# Reading a minibinder interface on a DUF86 protein

The target is a DUF86 domain-containing protein from Caldicellulosiruptor, and the sequence here may be just one domain of it. The site is a largely helical surface with adjoining loops, mixing aromatic and charged side chains. The binder is a 67-residue minibinder. All structures and binding changes below come from computation, and none has been checked by measurement.

Target sequence: MVKRDVILSKISQLKEYIDFLKEIRNTPKEEYISNKFVYGSAERFLHLAIEAIFDICNHIISDLHLRKPENYKDIFKVLFENNIINKTQFEKFSKMAGFRNILVHDYAKINREMVYEIILNNLNDFEDFIDTISEYI

Starting binder: MTFIEYFFKFMKKMKKSKGDGEIARLFRAAEDDDDDDDDDDDDEEFRRAFNILFDIVFKEYKKQQKQ

The two are predicted to dock like this:
Amino acid sequence: MVKRDVILSKISQLKEYIDFLKEIRNTPKEEYISNKFVYGSAERFLHLAIEAIFDICNHIISDLHLRKPENYKDIFKVLFENNIINKTQFEKFSKMAGFRNILVHDYAKINREMVYEIILNNLNDFEDFIDTISEYI
Amino acid sequence: MTFIEYFFKFMKKMKKSKGDGEIARLFRAAEDDDDDDDDDDDDEEFRRAFNILFDIVFKEYKKQQKQ
Repeated sequence: MVKRDVILSKISQLKEYIDFLKEIRNTPKEEYISNKFVYGSAERFLHLAIEAIFDICNHIISDLHLRKPENYKDIFKVLFENNIINKTQFEKFSKMAGFRNILVHDYAKINREMVYEIILNNLNDFEDFIDTISEYI
Repeated sequence: MTFIEYFFKFMKKMKKSKGDGEIARLFRAAEDDDDDDDDDDDDEEFRRAFNILFDIVFKEYKKQQKQ
């Protein structure tokens, strides 16, 4: 049985990060690209959101005594194997998690335009994750 | 006030500050875009400083929102 109050607390944090990312959508593209304060905050909030997702998933896996994932891609495979997420969600969330590697390991490869497009186009995926987990627990 | 507006005001205050504390050092490391000596180490140091400063300011912003 999952520990609902811990997971709900982490979901609250994740929602907060997403709301701040949505605020950044109000920034014109040229200002976003040239303003290190704006793109730095966006990159940080995105990183925190992805970490919160991993944290939530790991709590669920631990509470349910599921098999231990080998890496963060495998986290979603564990959830899929146990019917917590469907195949479409598994593919979507796995791609979303891949953004973390760009943000953490290689600053020179961080593409301001790539992160800007994620903010414009992919915040739905984070909300879908929240809805899925909220319904499950 | 949005967090971005709050953070921007915080950065303006720090720009006027003459302190040599941890926050002031982080601010100077994060703020400066005019010295592009391009050792790869500088880019990592910039991001590290920015992230630490971001976390401090975000924590303060959340305190104000609870009031």

Each variant is compared with the parent, meaning the best design so far. Substitutions are always in the binder, and target residues are labelled as such.

## 1. K62I

K62, in the binder's third helix, lies against target E16 and forms a salt bridge with it. The predicted effect of isoleucine is neutral, and the parent stays. Isoleucine cannot pair with a carboxylate, but the variant has no reliable bound model, so its contacts are unknown.

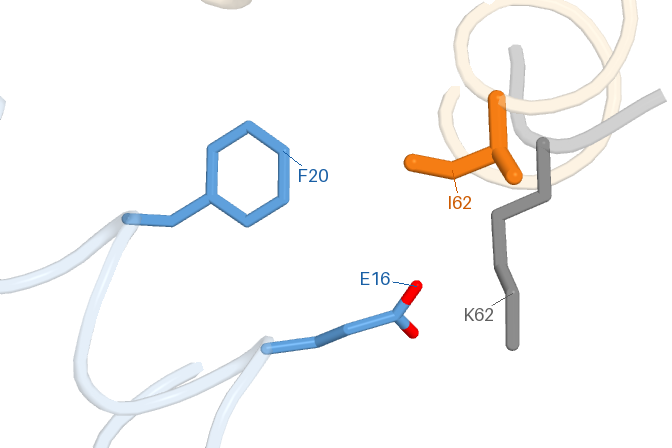
K62I near target E16 and F20, with the old side chain gray, the new one orange and target residues blue. Each close-up shows one of several predicted models, with close polar atoms joined by dashes; the text goes by what most predictions agree on, which may be fewer bonds.

## 2. D33F/D35P

Both aspartates sit in the binder's acidic loop, with no consistent target contact. The variant is predicted to bind more tightly and becomes the parent. F33 makes a backbone hydrogen bond to target K36, while P35 grazes target Y39 and R112. Proline restricts the backbone and may help settle the loop against the target, though either substitution could be responsible.

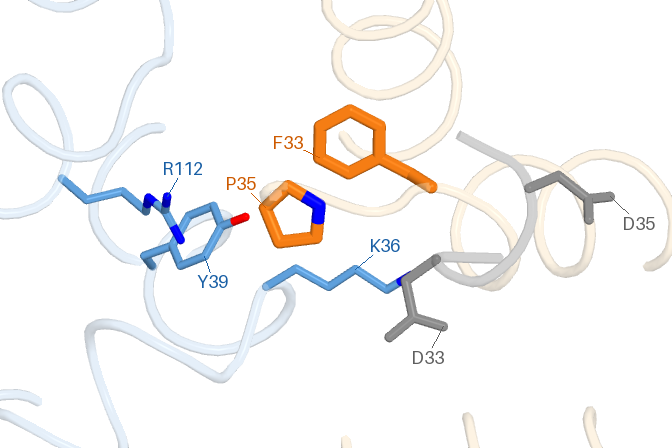
D33F/D35P with target K36, Y39 and R112.

## 3. D43I/K62R

In the third helix, D43 rests on target Y107 and K62 pairs with target E16. Predicted binding is essentially unchanged, so neither substitution is kept. I43 only brushes the tyrosine. R62 preserves both the packing and the salt bridge, as one might expect when one long cation replaces another.

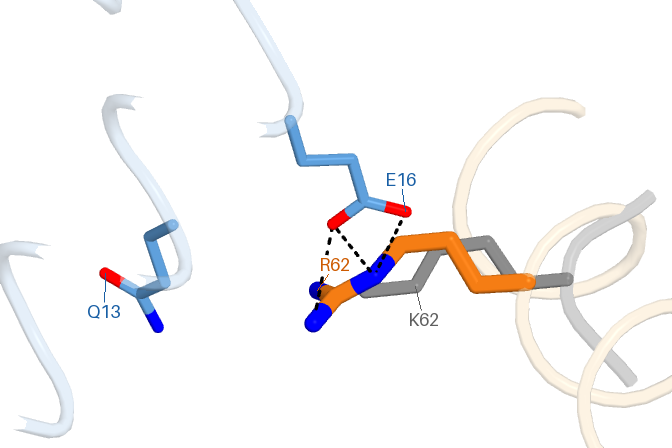
K62R beside target Q13 and E16.

## 4. F7A

F7, in the first helix, packs against target F37. Cutting it back to alanine is computed to be unfavorable, and the change is dropped. The variant cannot be placed with confidence, but a methyl group probably leaves bare much of the target ring that phenylalanine covered.

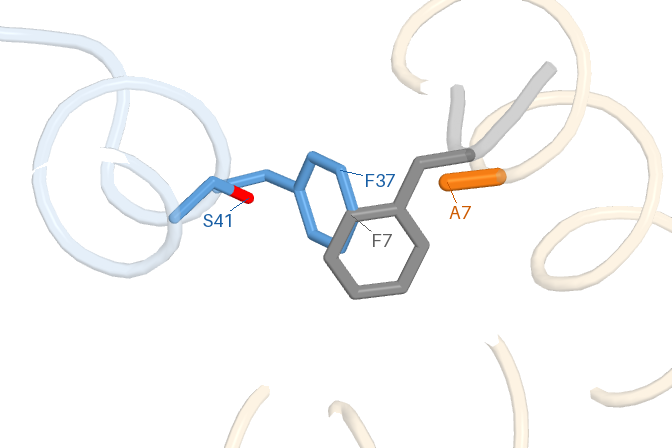
F7A with target F37 and S41.

## 5. I4L/M11R

These first-helix residues touch hydrophobic side chains: I4 meets target I24, and M11 meets target F37. The pair gives a better predicted binder and is carried forward. L4 and R11 keep the same partners, while binder F8 loses its contact with target F37. Leucine generally suits a helix better than isoleucine, and arginine can lie along an aromatic ring, but the contacts themselves do not explain the gain.

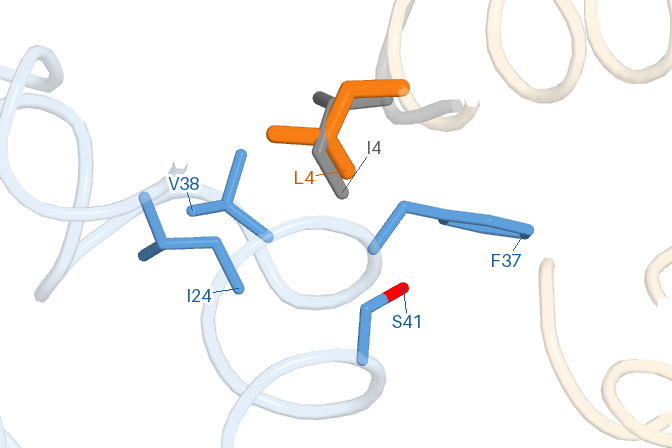
I4L among target I24, F37, V38 and S41.

## 6. D40N/F50H

Both positions are in the third helix. D40 skims target D106 and Y107, whereas F50 lies over target F37, G40 and S41. The predicted effect is strongly negative, and the parent stands. No dependable pose emerges. I suspect the smaller, more polar histidine covers that patch poorly, since a target glycine leaves room for a broad ring, but D40N may contribute.

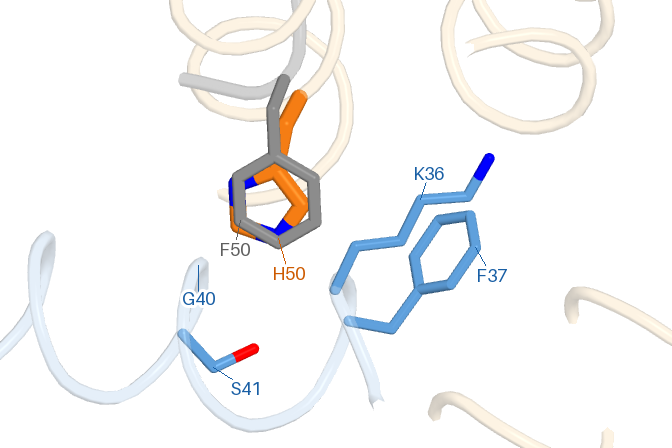
F50H with target K36, F37, G40 and S41.

## 7. L4V/F58I

L4 touches target I24, and F58, in the third helix, sits among target Y17, F20 and F45. This variant is predicted to bind more weakly and is set aside. V4 still reaches target I24, but I58 no longer meets target Y17. Elsewhere, binder F8 loses target V38 and binder F54 gains target L48. Two smaller, beta-branched side chains probably fill this hydrophobic surface less well.

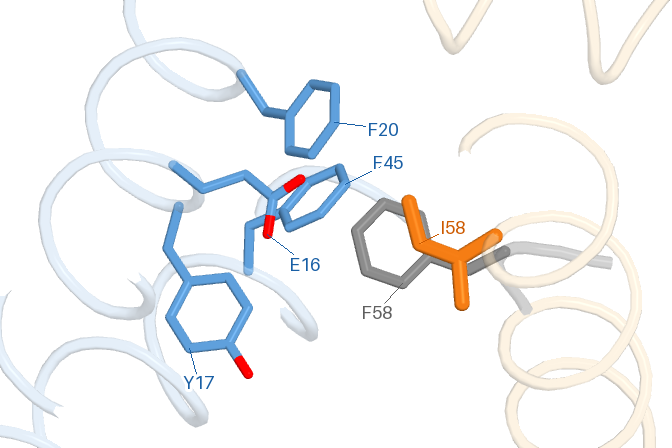
F58I with target E16, Y17, F20 and F45.

## 8. D55Y

D55, in the third helix, forms a salt bridge with target R44. Tyrosine here makes a far poorer predicted binder, so aspartate stays. With only one substitution, the cost belongs to this position. The bound arrangement is uncertain, but the likely problem is that the arginine loses its charge partner, perhaps compounded by the ring's bulk.

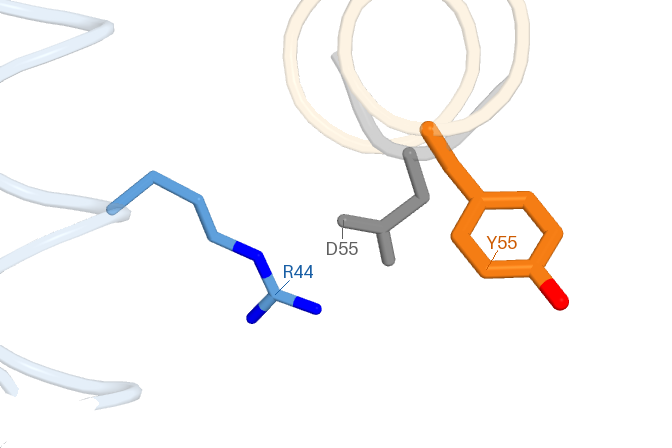
D55Y beside target R44.

## 9. D55P/Y61A

D55 pairs with target R44, and Y61, farther along the same helix, packs on target F20. The combination is computed to be highly unfavorable and is discarded. It yields no trustworthy pose. Proline removes the charge and tends to disrupt a helix, while alanine removes an aromatic ring, so the importance of Y61 alone cannot be read from this.

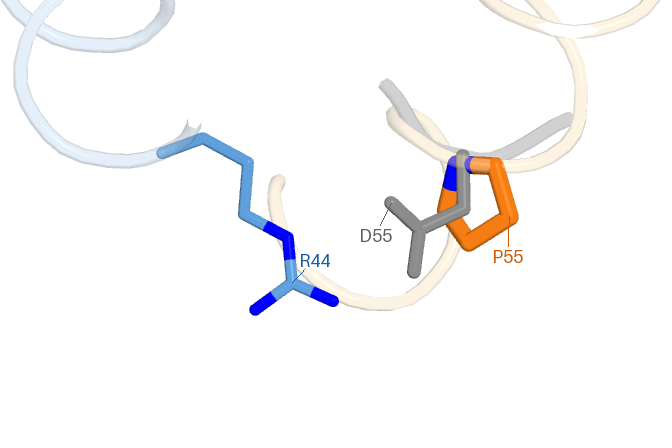
D55P near target R44, with the variant laid onto the earlier design's pose.

## 10. E31I/R47I

E31, in the second helix, makes a backbone hydrogen bond to target K36. R47, in the third, forms a salt bridge with target E43 in this parent. The variant is predicted to bind much more weakly and is not kept. Its placement is unresolved. Isoleucine cannot replace the arginine's charge pairing, which may matter, but two charged residues have become hydrophobic at once.

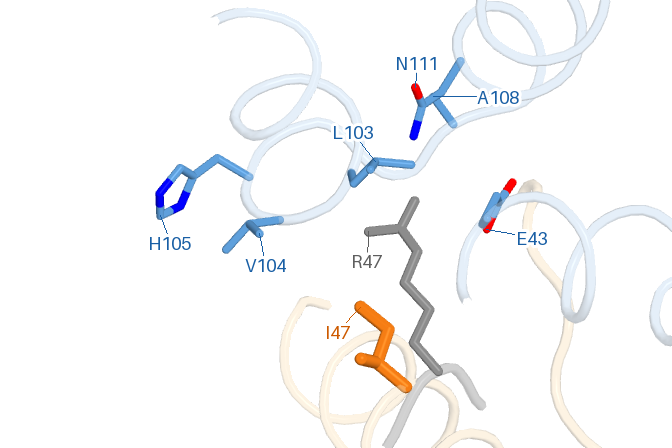
R47I with target E43, L103, V104, H105, A108 and N111.

## 11. M14L/N51D

M14, in the first helix, has no stable target contact, while N51, in the third, lies against target R44. The predicted effect is negative, and the parent is retained. L14 still makes no lasting contact, and D51 packs on the arginine without forming a salt bridge. Binder E31 gains contact with target F37. None of this explains the decline, though it shows that an acid next to an arginine need not pair with it.

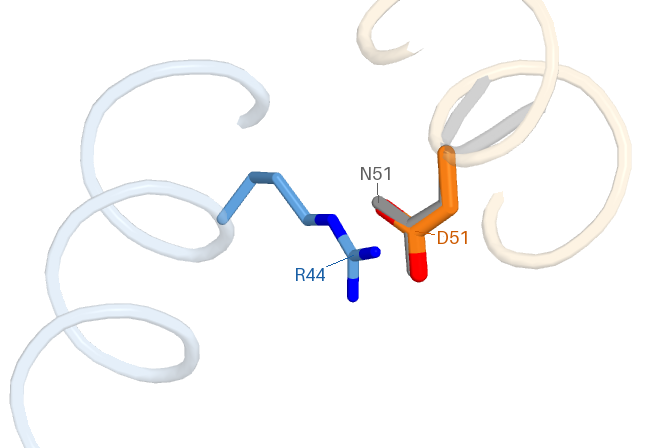
N51D beside target R44.

## 12. D40E/D43I

These third-helix aspartates lightly touch a target loop, D40 at target D106 and Y107, and D43 at target D106 and A108. Replacing both is computed to be favorable, giving a new parent. E40 now packs on target A108, and I43 on target Y107 and A108. Binder L4 also picks up target V38, and binder F8 and E31 pick up target F37.

Longer reach and more nonpolar surface plausibly suit this loop. D43I was also part of the neutral variant 3, so the gain may depend on E40 or on the changed background.

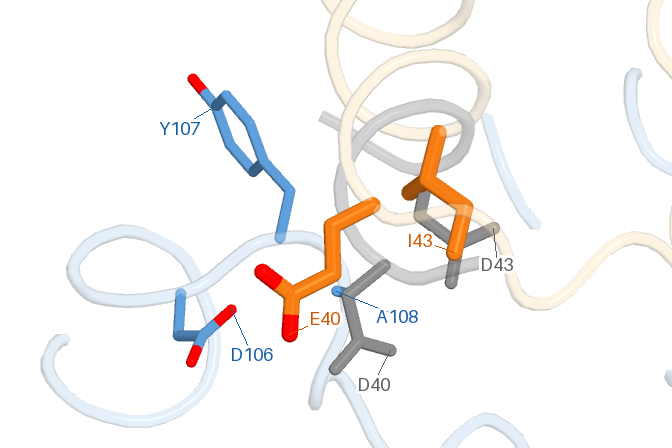
D40E/D43I with target D106, Y107 and A108.

## 13. L4I/E31W

L4 spans target I24 and V38. E31 touches target F37 and hydrogen-bonds through the backbone to target K36. The result is a poorer predicted binder, and both substitutions are dropped. W31 keeps both interactions, but I4 retains only target V38. Binder F8, R11 and I43 lose contact with target V38, F37 and Y107, respectively. Either the branching at position 4 or the bulk at 31 could be shifting the fit.

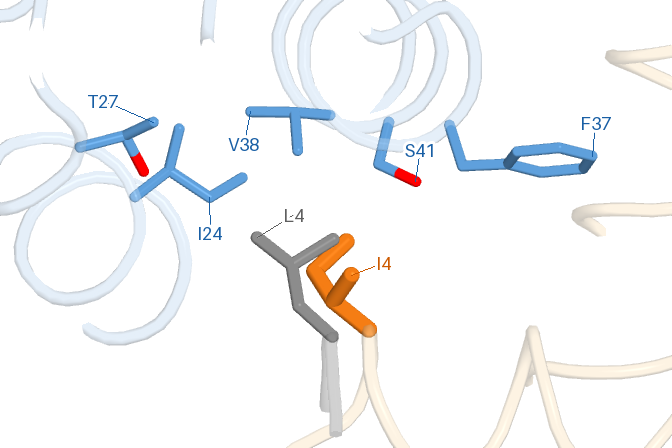
L4I with target I24, T27, F37, V38 and S41.

## 14. F7Y/D55A

F7 rests on target F37, and D55 supplies the salt bridge to target R44. Predicted binding is much weaker, so the parent remains. Y7 still meets target F37, but A55 has no persistent contact. Binder L4 also loses target I24 and V38, and binder E40 loses target A108. The missing salt bridge fits the earlier results at position 55, although the added hydroxyl at 7 may carry its own cost.

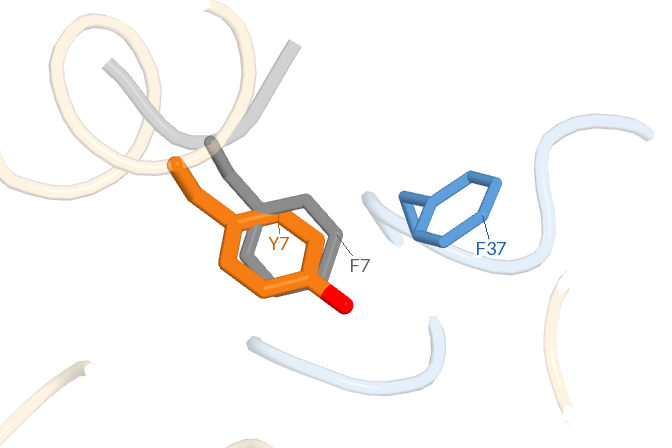
F7Y against target F37.

## 15. F7Y/E31A

F7 and E31 both touch target F37, and E31 also has its backbone hydrogen bond to target K36. The predicted effect is large and negative, and the variant is left behind. There is no credible pose to inspect. Both variants containing F7Y fare badly, hinting that a hydroxyl is unwelcome there, but neither tests it alone.

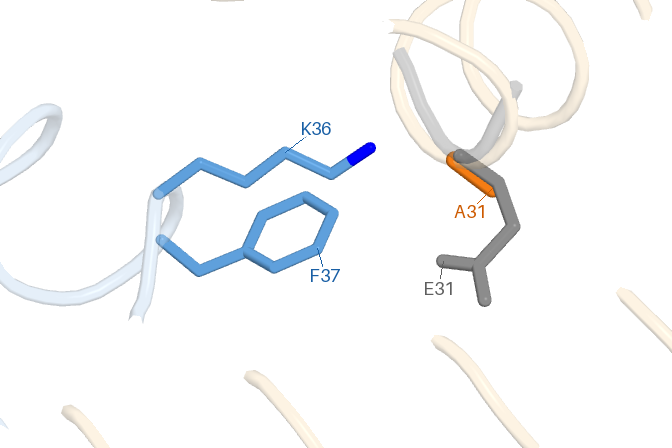
E31A with target K36 and F37.

## 16. F50Y/F54Y

F50 covers target F37, G40 and S41, and F54, one helical turn on, covers target S41, R44 and F45. With a hydroxyl on each ring, the variant is predicted to bind far more weakly and is not adopted.

Y50 shifts to target K36 and F37. Y54 adds packing on target F37 and G40 and hydrogen-bonds to the backbone of target F37 and S41. Binder L4 trades target I24 for F20, binder E40 loses target A108, and target R112 swaps a backbone hydrogen bond with binder P35 for a salt bridge with binder D36. The hydroxyls seem to force a rearrangement that the new bonds cannot repay.

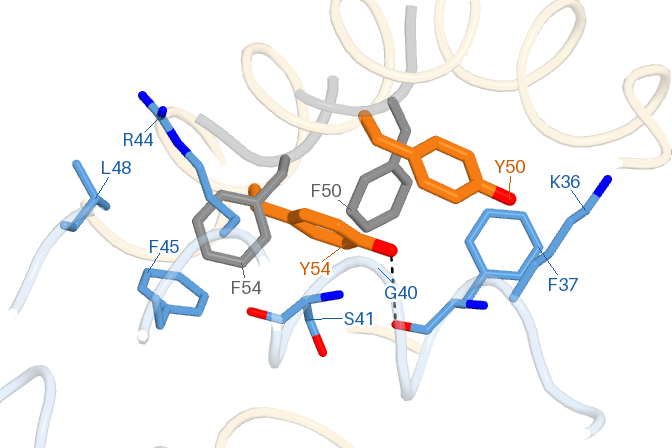
F50Y/F54Y with target K36, F37, G40, S41, R44, F45 and L48.

## 17. E31D

E31 lies against target F37, with its backbone bonded to target K36. Shortening it by one methylene is computed to be favorable, and this becomes the parent. D31 keeps the hydrogen bond and gives up the ring contact, while binder F54 gains target L48. A compact acid may let the binder seat better. That would fit the poorer variants carrying isoleucine, tryptophan or alanine here, though each had a second substitution.

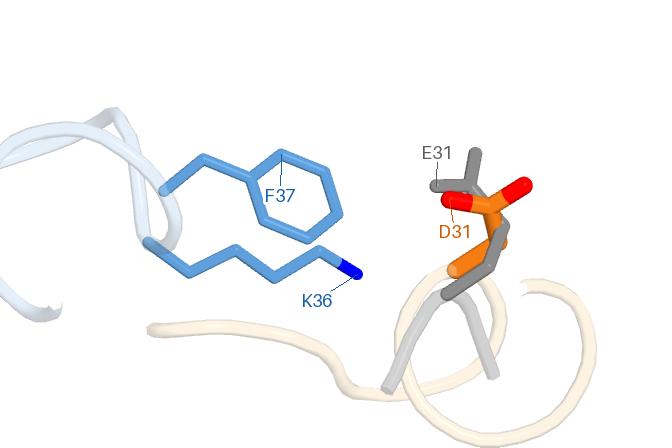
E31D beside target K36 and F37.

## 18. D37S/E44R

Binder D37, in the loop, has no regular target contact, and binder E44, in the third helix, just grazes target Y107. The predicted effect is positive, and both substitutions are kept.

S37 makes a backbone hydrogen bond to target K109, while the new binder R44 only skims target D106 and Y107. Binder P35 also gains a backbone hydrogen bond to target K109, and binder D38 and D36 form salt bridges with target K109 and R112, respectively. Binder E40 and I43 lose target A108, and I43 also loses target Y107. Less crowding of negative charge may let the remaining loop acids find partners, but the two substitutions cannot be separated.

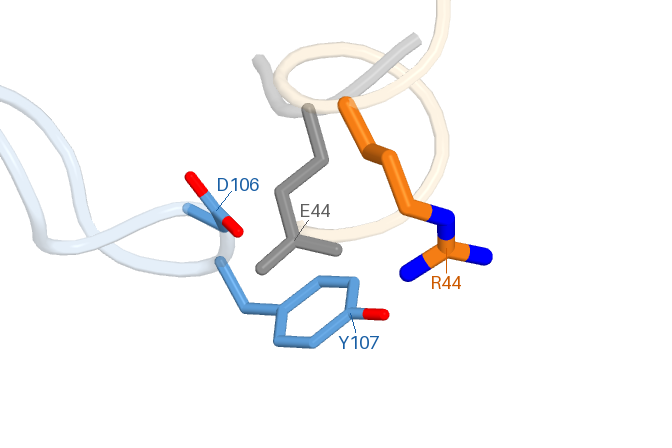
Binder substitution E44R near target D106 and Y107.

## 19. R47I/F54R

R47 now hydrogen-bonds to the backbone of target H105, D106 and A108, and packs on target D106 and I110. F54 lies against target S41, R44, F45 and L48. The variant is a much poorer predicted binder and is not taken forward. No convincing pose is found. Isoleucine lacks arginine's hydrogen-bond donors, and R54 would put a positive charge beside target R44 in a largely hydrophobic patch, so either could be costly.

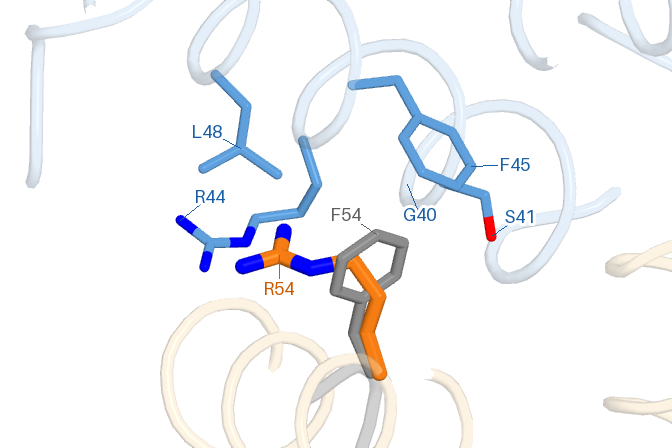
F54R with target G40, S41, R44, F45 and L48, the variant laid onto the earlier design's pose.

## What this target wants from a binder

The best design is variant 18, carrying I4L/M11R/E31D/D33F/D35P/D37S/D40E/D43I/E44R. It is predicted to bind far more tightly than the start, and its interface is modelled with confidence.

Final binder: MTFLEYFFKFRKKMKKSKGDGEIARLFRAADDFDPDSDDEDDIREFRRAFNILFDIVFKEYKKQQKQ

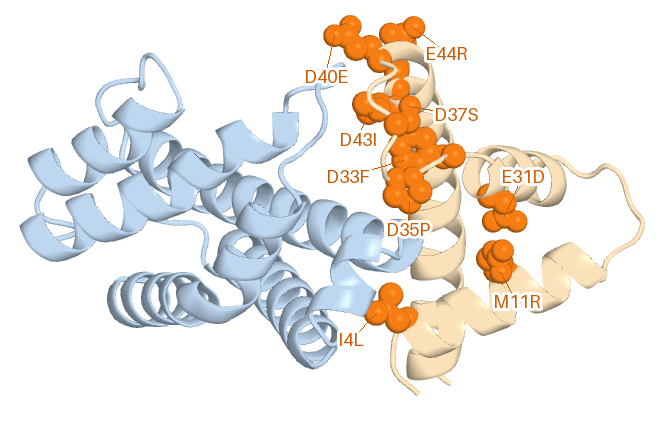
The final complex, with the target pale blue, the binder pale orange and side chains that differ from the start as orange spheres.

The predictions favor a hydrophobic core rich in phenylalanine. Binder F7, F8 and F50 gather around target F37, F54 covers target F45 and L48, and F3 and F58 meet target F20 and F45. Leucine at binder position 4 spans target I24 and V38. Of these, only position 7 was changed alone, and F3 and F8 are untested.

Around that core, the models favor aspartate at binder position 55 for target R44, arginine at 47 for the backbone of the target's H105 to A108 loop, and aspartate at 31 near target K36. The binder loop does best with F33, P35 and S37, its backbone engaging target K36, K109 and R112 while binder D36 and D38 supply salt bridges. Binder position 62 appears tolerant.

The computed results argue against shrinking the core rings or making them more polar, giving up the acid at 55, or putting isoleucine at 47, although much of that evidence comes from paired substitutions. Every predicted gain leaves the core phenylalanines and D55 in place and adjusts the residues around them.